# Tuning a minibinder against mouse LY49A

The binder covers an exposed β-strand edge on mouse LY49A, a natural killer cell receptor, along with a neighbouring helix and parts of both ends of the chain. The 83-residue minibinder pairs its fourth strand with that edge and lays its first helix over the hydrophobic surface beside it.

Target sequence: STVLDSLQHTGRGDKVYWFCYGMKCYYFVMDRKTWSGCKQTCQSSSLSLLKIDDEDELKFLQLVVPSDSCWVGLSYDNKKKDWAWIDNRPSKLALNTRKYNIRDGGCMLLSKTRLDNGNCDQVFICICGKRLDKFPH

Starting binder: MEIPDFSNAPKYEVEVDGLKKIIYKLGDYILVYDVQKGKFLAAKAKLPIELMDIIIKYFIKDYPEKEKKIVLEAYKKVKKLVQ

Here is the predicted structure of the unmutated complex.
Amino acid sequence: STVLDSLQHTGRGDKVYWFCYGMKCYYFVMDRKTWSGCKQTCQSSSLSLLKIDDEDELKFLQLVVPSDSCWVGLSYDNKKKDWAWIDNRPSKLALNTRKYNIRDGGCMLLSKTRLDNGNCDQVFICICGKRLDKFPH
Amino acid sequence: MEIPDFSNAPKYEVEVDGLKKIIYKLGDYILVYDVQKGKFLAAKAKLPIELMDIIIKYFIKDYPEKEKKIVLEAYKKVKKLVQ
């Protein structure tokens, strides 16, 4: 298991861990929530449920996420009959190459091995993100 | 939860073998900015050290070996500040 798994299992870790890499900061909310709960929690802290911008970001995240699955900012839009990121804008992350593992409906989970759809009412760790538009000084 | 505001944090400019880093310290937080890559690596006192090791190694994975050694030595100093 990961270091995050160990801390969560023992109850000795913080409920939120964060770091910045590249031009984003990533926040892991270890107190599990539904997808909409994660969305609300991220927003209440002036963050957003994570949008993954490309394959390189996905590969990086899979090195650092816990072994438990995590909610990200991708959900199935029943009106459009397509997956939509939290900002309703496209990503360079190609979902169609994962079509056989991703079915219509639900919300998107990230794990160390893949993206999978899940029932949005189930509870999982949240990954919130914030873009760093300018260097803070 | 709130993101710390680093805009008024004390900062230190460090030049290592011609490469500039800017290090911010705010309480138990340390933020490193790589001027050449325009990227951040942040440290928090409660972030597990093993996860920091993974992140820093990935951050420098494409650096020449000489630069990797310089960054890892600076990183050892940053680790002492967060421990």
């Amino acid at each position: 298991s990961t270091v995050l798994d160990s801390l969560q299992h023992t109850g000795r870790g913080d409920k939120v861990y964060w770091f910045c890499y590249g031009m984003k900061c990533y926040y892991f909310v270890m107190d599990r929530k539904t997808w909409s709960g994660c969305k609300q929690t991220c927003q209440s802290s002036s963050l957003s449920l994570l949008k993954i911008d490309d394959e390189d970001e996905l590969k990086f995240l899979q090195l650092v996420v816990p072994s438990d699955s995590c909610w990200v900012g991708l959900s199935y839009d029943n009106k459009k009959k397509d997956w939509a990121w939290i900002d309703n804008r496209p990503s360079k992350l190609a979902l169609n190459t994962r079509k056989y593992n991703i079915r219509d409906g639900g919300c998107m989970l990230l794990s160390k091995t893949r993206l999978d759809n899940g029932n949005c009412d189930q509870v999982f760790i949240c990954i919130c993100g914030k873009r760093l538009d300018k260097f803070p000084h | 939860m709130e993101i710390p505001d680093f805009s008024n944090a004390p900062k230190y400019e460090v030049e290592v073998d011609g490469l500039k880093k800017i290090i911010y310290k705010l309480g138990d937080y340390i933020l490193v900015y790589d001027v050449q890559k325009g990227k951040f690596l942040a440290a928090k006192a409660k972030l597990p050290i093993e996860l920091m090791d993974i992140i820093i190694k990935y951050f420098i994975k494409d650096y020449p070996e000489k630069e990797k050694k310089i960054v890892l030595e600076a990183y050892k100093k940053v680790k002492k500040l967060v421990q």

Every structure and binding effect here is a computed prediction, and none has been measured in a lab. Each round mutates the parent sequence, meaning the best design so far.

## The N-terminus and the paired strand

Round 1 makes M1→E/I55→L, and predicted binding stays about the same. The binder's M1 lies against target V16, Y27, S45 and L47, whereas glutamate finds no lasting partner. In the first helix, L55 covers target F19 and F60 as isoleucine does, though binder L51 loses target L4. The parent sequence is unchanged.

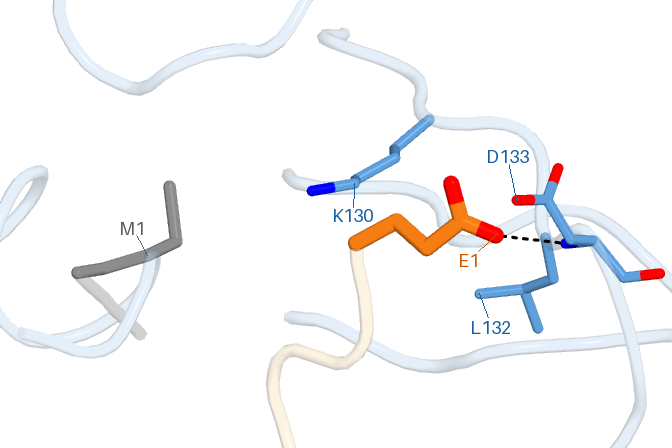
M1→E near target K130, L132 and D133, with the old binder overlaid on the new pose, the old side chain gray, the new one orange and target residues blue. The close-ups each come from a single predicted structure, whose polar contacts are dashed; the text counts only contacts that most of the models share.

Round 2 tries F40→L/I55→M, which is predicted to bind more tightly and becomes the parent sequence. On the fourth strand, L40 keeps the backbone hydrogen bond to target G22 and the contact with F135, but gives up M23 and L132. Binder M55 touches target F19 and no longer F60. With the interface losing contacts, the gain has no obvious explanation, and neither mutation can be credited alone.

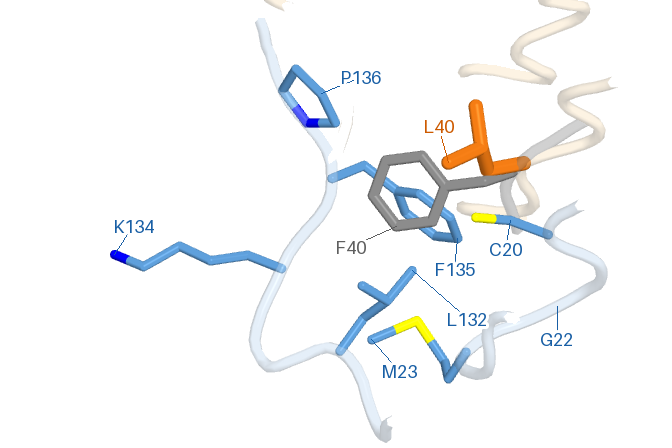
F40→L among target G22, M23, L132, F135 and P136.

Round 3 combines E2→D/L41→V/A42→L/I49→P, and the result is predicted to bind far more tightly. Binder L42 retains alanine's backbone hydrogen bond with target C20 and adds packing against W18 and C20. Next door, V41 settles against target Y21, where leucine only grazes C20. Binder positions 2 and 49 have no steady partner before or after. Better hydrophobic packing around the paired strands is a plausible cause, although no mutation is isolated. All four carry forward.

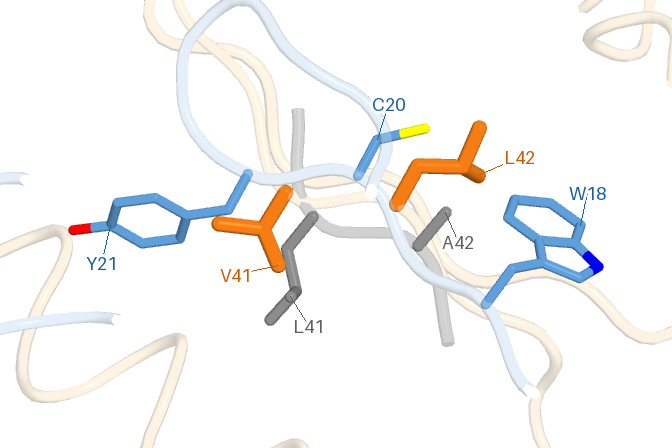
A42→L and L41→V beside target W18, C20 and Y21.

## The first helix

Round 4 changes only I54→V, and the design is predicted to bind far more weakly. The binder's I54 just brushes target L63 and V64, yet with valine the complex cannot be modelled reliably. Such light contact does not explain so large a loss, though valine's poorer fit in helices may contribute. I54 stays.

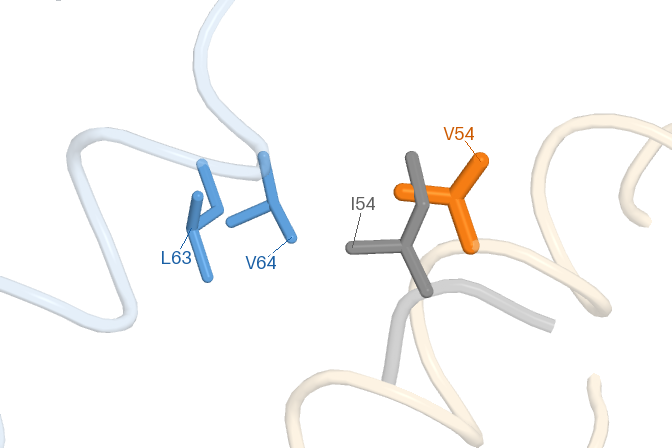
I54→V by target L63 and V64, with the variant overlaid on the earlier pose.

With E50→Q/F59→N in round 5, predicted binding is much weaker. In the parent sequence, E50 rests on target V3, while F59 packs against target Y21 and hydrogen bonds to it through its own backbone. The variant has no dependable bound arrangement. Replacing an aromatic ring with a small polar amide probably costs packing, but the mutation at 50 may share the blame. Both are dropped.

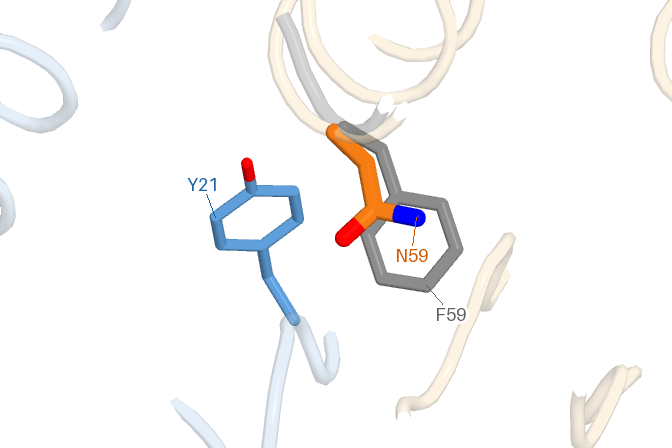
F59→N next to target Y21.

Round 6 tests M55→L alone, which is expected to bind far more weakly. Binder M55 now reaches target F19 and F60, while the leucine variant cannot be placed with confidence. Flexible, unbranched methionine may fit between those rings more easily. Leucine causes no net loss when it replaces isoleucine in round 1, so this looks like an advantage of methionine in the present setting. M55 remains.

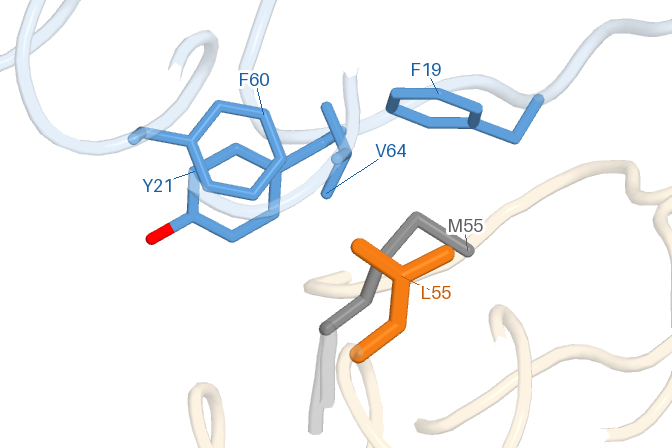
M55→L amid target F19, Y21, F60 and V64.

## The fourth strand and its surroundings

Round 7 introduces L40→V/A43→V/L51→F/M55→V and is predicted to bind much more weakly. Binder V40 holds the hydrogen bond to target G22 and still meets F135, but loses C20 and L132. Position 43 only skims target F19 either way. F51 keeps target F19 and V64 while trading L4 and Y17 for V3, and V55 trades target F19 for Y21. Binder F59 also loses its hydrogen bond, though Y33 gains target H137. The valines at 40 and 55 may be too short for their sites. None of this is kept.

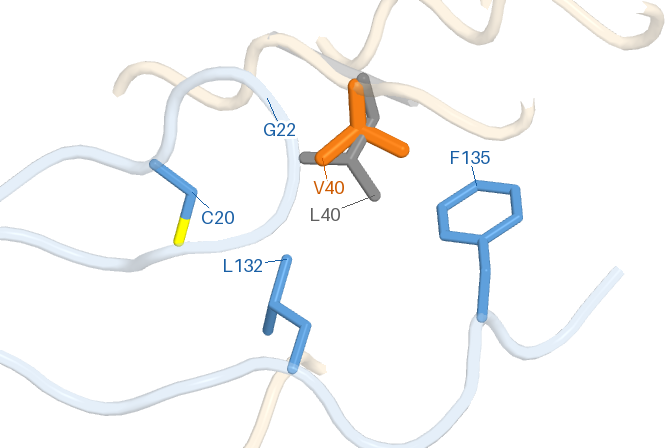
L40→V with target C20, G22, L132 and F135.

Round 8 pairs M1→E/L40→P, and predicted binding falls sharply, with no trustworthy pose. In the parent sequence, M1 touches target W18 and Y27, and L40 bonds backbone to backbone with target G22. Proline lacks an amide hydrogen and distorts strands, making it the likelier culprit, especially as M1→E is tolerated in round 1. The pair is discarded.

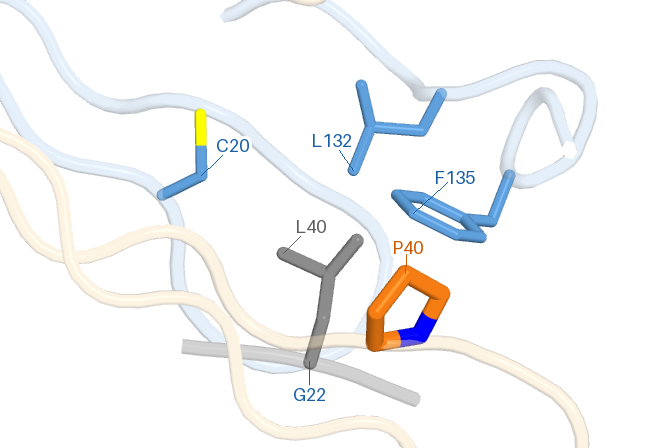
L40→P near target C20, G22, L132 and F135, with the variant overlaid on the earlier pose.

In round 9, L47→M gives a binder predicted to bind far more weakly. Binder L47 sits in the loop after the fourth strand and leans on target Y17. With methionine, the binder's placement becomes uncertain, and the old contact alone does not explain why. The parent sequence keeps leucine.

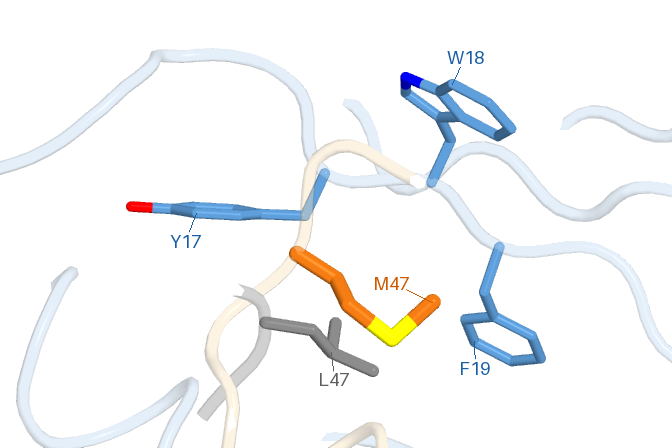
L47→M alongside target Y17, W18 and F19.

Round 10 makes G38→A/L42→A, for a large drop in predicted affinity. Binder A42 still hydrogen bonds to the backbone of target C20, but the packing against W18 and C20 disappears. Position 38 stays at the fringe of target M23. Together with round 3, this suggests that the strand pairing benefits from side-chain bulk at 42, although losing glycine's backbone freedom could also hurt. Neither mutation is retained.

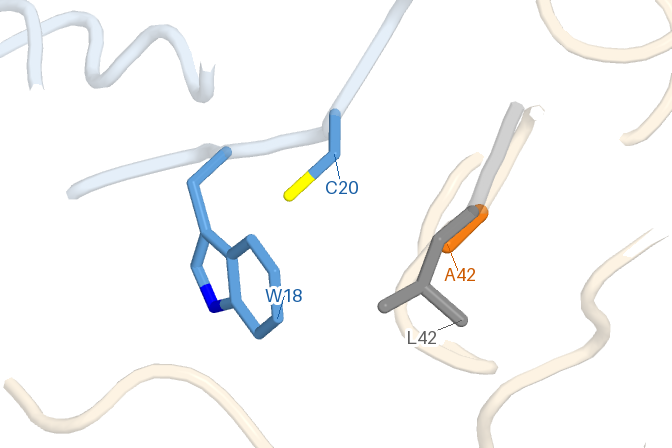
L42→A opposite target W18 and C20.

Round 11 brings F6→Y/K39→L/L40→V/M55→L, a set modelled to bind far more weakly. In the parent sequence, loop residue F6 lightly touches target F135, K39 rests on target G22, and L40 and M55 fill their hydrophobic sites. No reliable complex emerges to show new contacts. M55→L is damaging enough alone in round 6, so little can be learned about the others. The parent sequence stands.

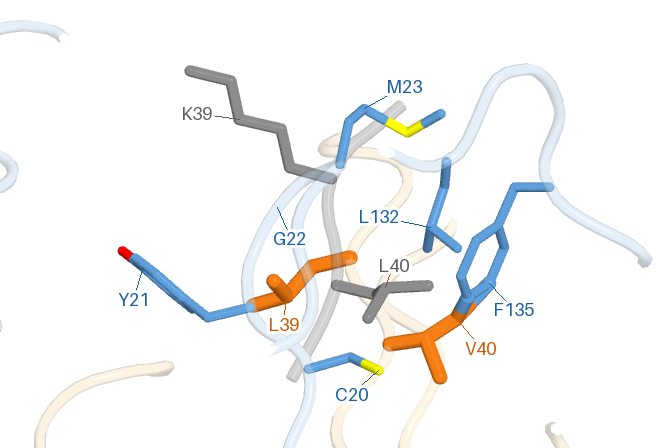
L40→V and K39→L by target C20, G22, M23, L132 and F135.

## The ends of the first helix and the adjoining sheet

Round 12 is the single mutation P48→Q, and it is predicted to bind more tightly. In the loop leading into the helix, proline packs against target V3 and Y17, whereas glutamine only grazes S6, Y17 and W18. Binder L47 also comes off target Y17. These contacts do not account for the gain, though releasing proline's backbone constraint might let strand and helix settle better. Q48 joins the parent sequence.

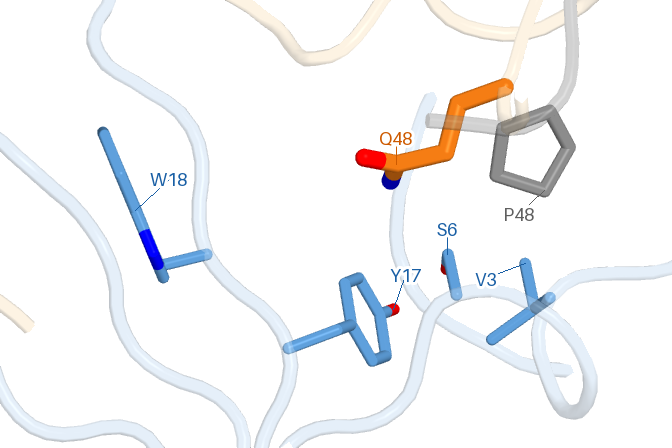
P48→Q near target V3, S6, Y17 and W18.

Round 13 applies Q36→N/L47→K/Y58→R/K66→E, and predicted binding weakens. Binder Y58 hydrogen bonds to both the backbone and side chain of target D56 and lies against D56, K59, F60 and L63. Arginine forms a salt bridge with D56 and touches target Y21, F60 and L63, which may be a poor exchange for tyrosine's fit. Binder positions 36 and 66 have no steady contact, 47 remains marginal, and Q48 gains target Y17. The set is left behind.

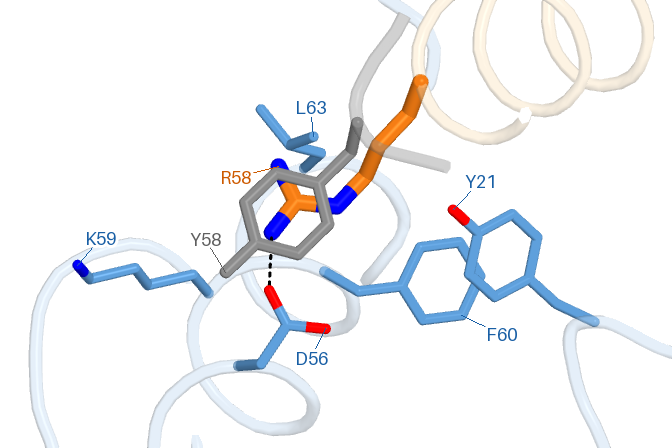
Y58→R among target Y21, D56, K59, F60 and L63.

Round 14, V41→L/M55→L, is predicted to bind more weakly. Both binder positions lose their packing against target Y21, although L55 keeps F19 and F60. Further along, binder Y58 loses its packing and side-chain hydrogen bond with target D56, and binder K61 loses its salt bridge to that residue. A changed fit around Y21 may therefore shift the end of the helix. V41 and M55 are kept.

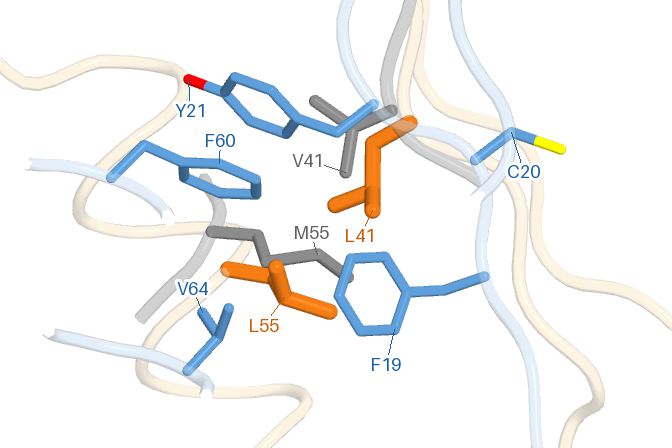
M55→L and V41→L around target F19, C20, Y21, F60 and V64.

For round 15 the mutations are Y24→F/A43→K/L47→K/K61→L, and computed binding is far weaker. In the parent sequence, Y24 on the second strand meets target F135 and K61 pairs with target D56, while A43 and L47 just reach target F19 and S6, respectively. The variant's pose is unresolved. Leucine cannot make the salt bridge, and lysine at 43 would put a charge beside a hydrophobic patch, so either could contribute. Nothing carries forward.

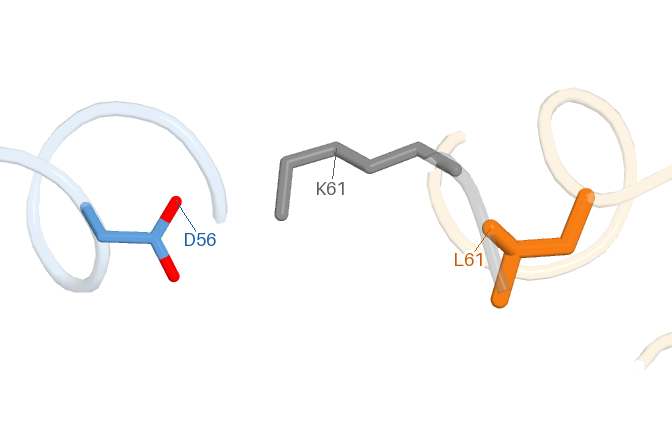
K61→L beside target D56, with the variant overlaid on the earlier pose.

Round 16 uses Y24→F/Y58→L, which is expected to bind more weakly. Binder F24 loses touch with target F135. L58 packs against target Y21 and F60 but gives up K59, L63 and the hydrogen bonds to D56, and the binder's K61 salt bridge goes too. As in round 13, the loss of tyrosine at 58 is a reasonable suspect without being isolated. Both tyrosines stay.

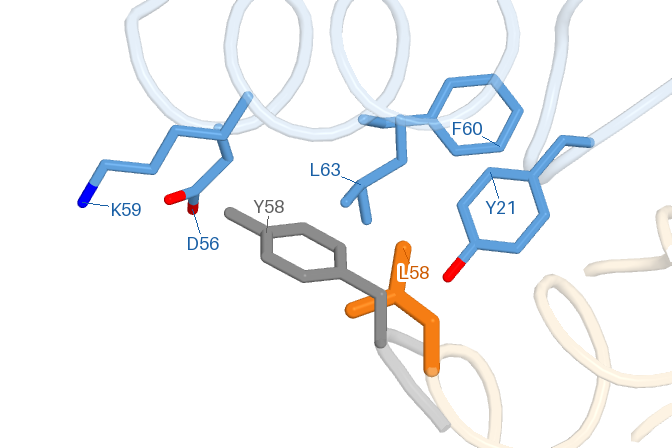
Y58→L facing target Y21, D56, K59, F60 and L63.

## The whole interface

The best design comes from round 12 and is predicted to bind far more tightly than the start. It carries E2→D/F40→L/L41→V/A42→L/P48→Q/I49→P/I55→M.

Final binder: MDIPDFSNAPKYEVEVDGLKKIIYKLGDYILVYDVQKGKLVLAKAKLQPELMDIMIKYFIKDYPEKEKKIVLEAYKKVKKLVQ

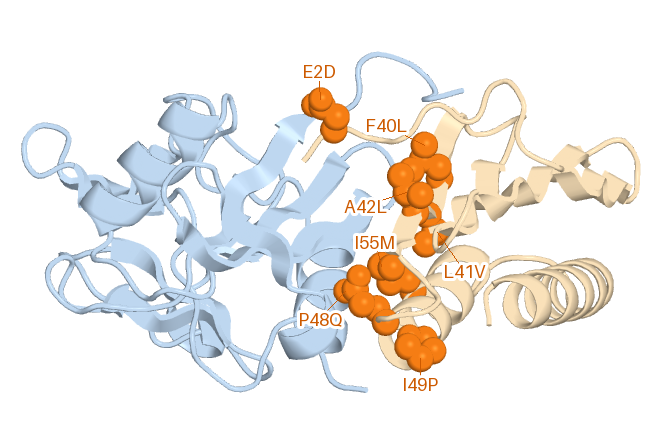
The final complex, with the target pale blue, the binder pale orange and side chains that differ from the start as orange spheres.

The predictions favor a binder strand that pairs with target G22 and C20 through the backbone at positions 40 and 42 and carries well-fitted aliphatic side chains. Leucine at 40 reaches target C20, L132 and F135, valine at 41 meets Y21, and leucine at 42 covers W18 and C20. Binder Y24, L31 and Y33 add packing around target F135.

On the helix, they favor L51, a flexible M55 and an aromatic F59 over the patch formed by target F19, Y21, F60 and V64. At its rim, target D56 takes hydrogen bonds from binder Y58 and a salt bridge from K61. In the binder loop, glutamine is preferred to proline at 48.

Designs with proline or valine at 40, alanine at 42, or a replacement for Y58 or F59 all fare worse, though always alongside other mutations. The clearest changes to avoid are I54→V, M55→L and L47→M, each of which looks conservative yet sharply weakens predicted binding on its own.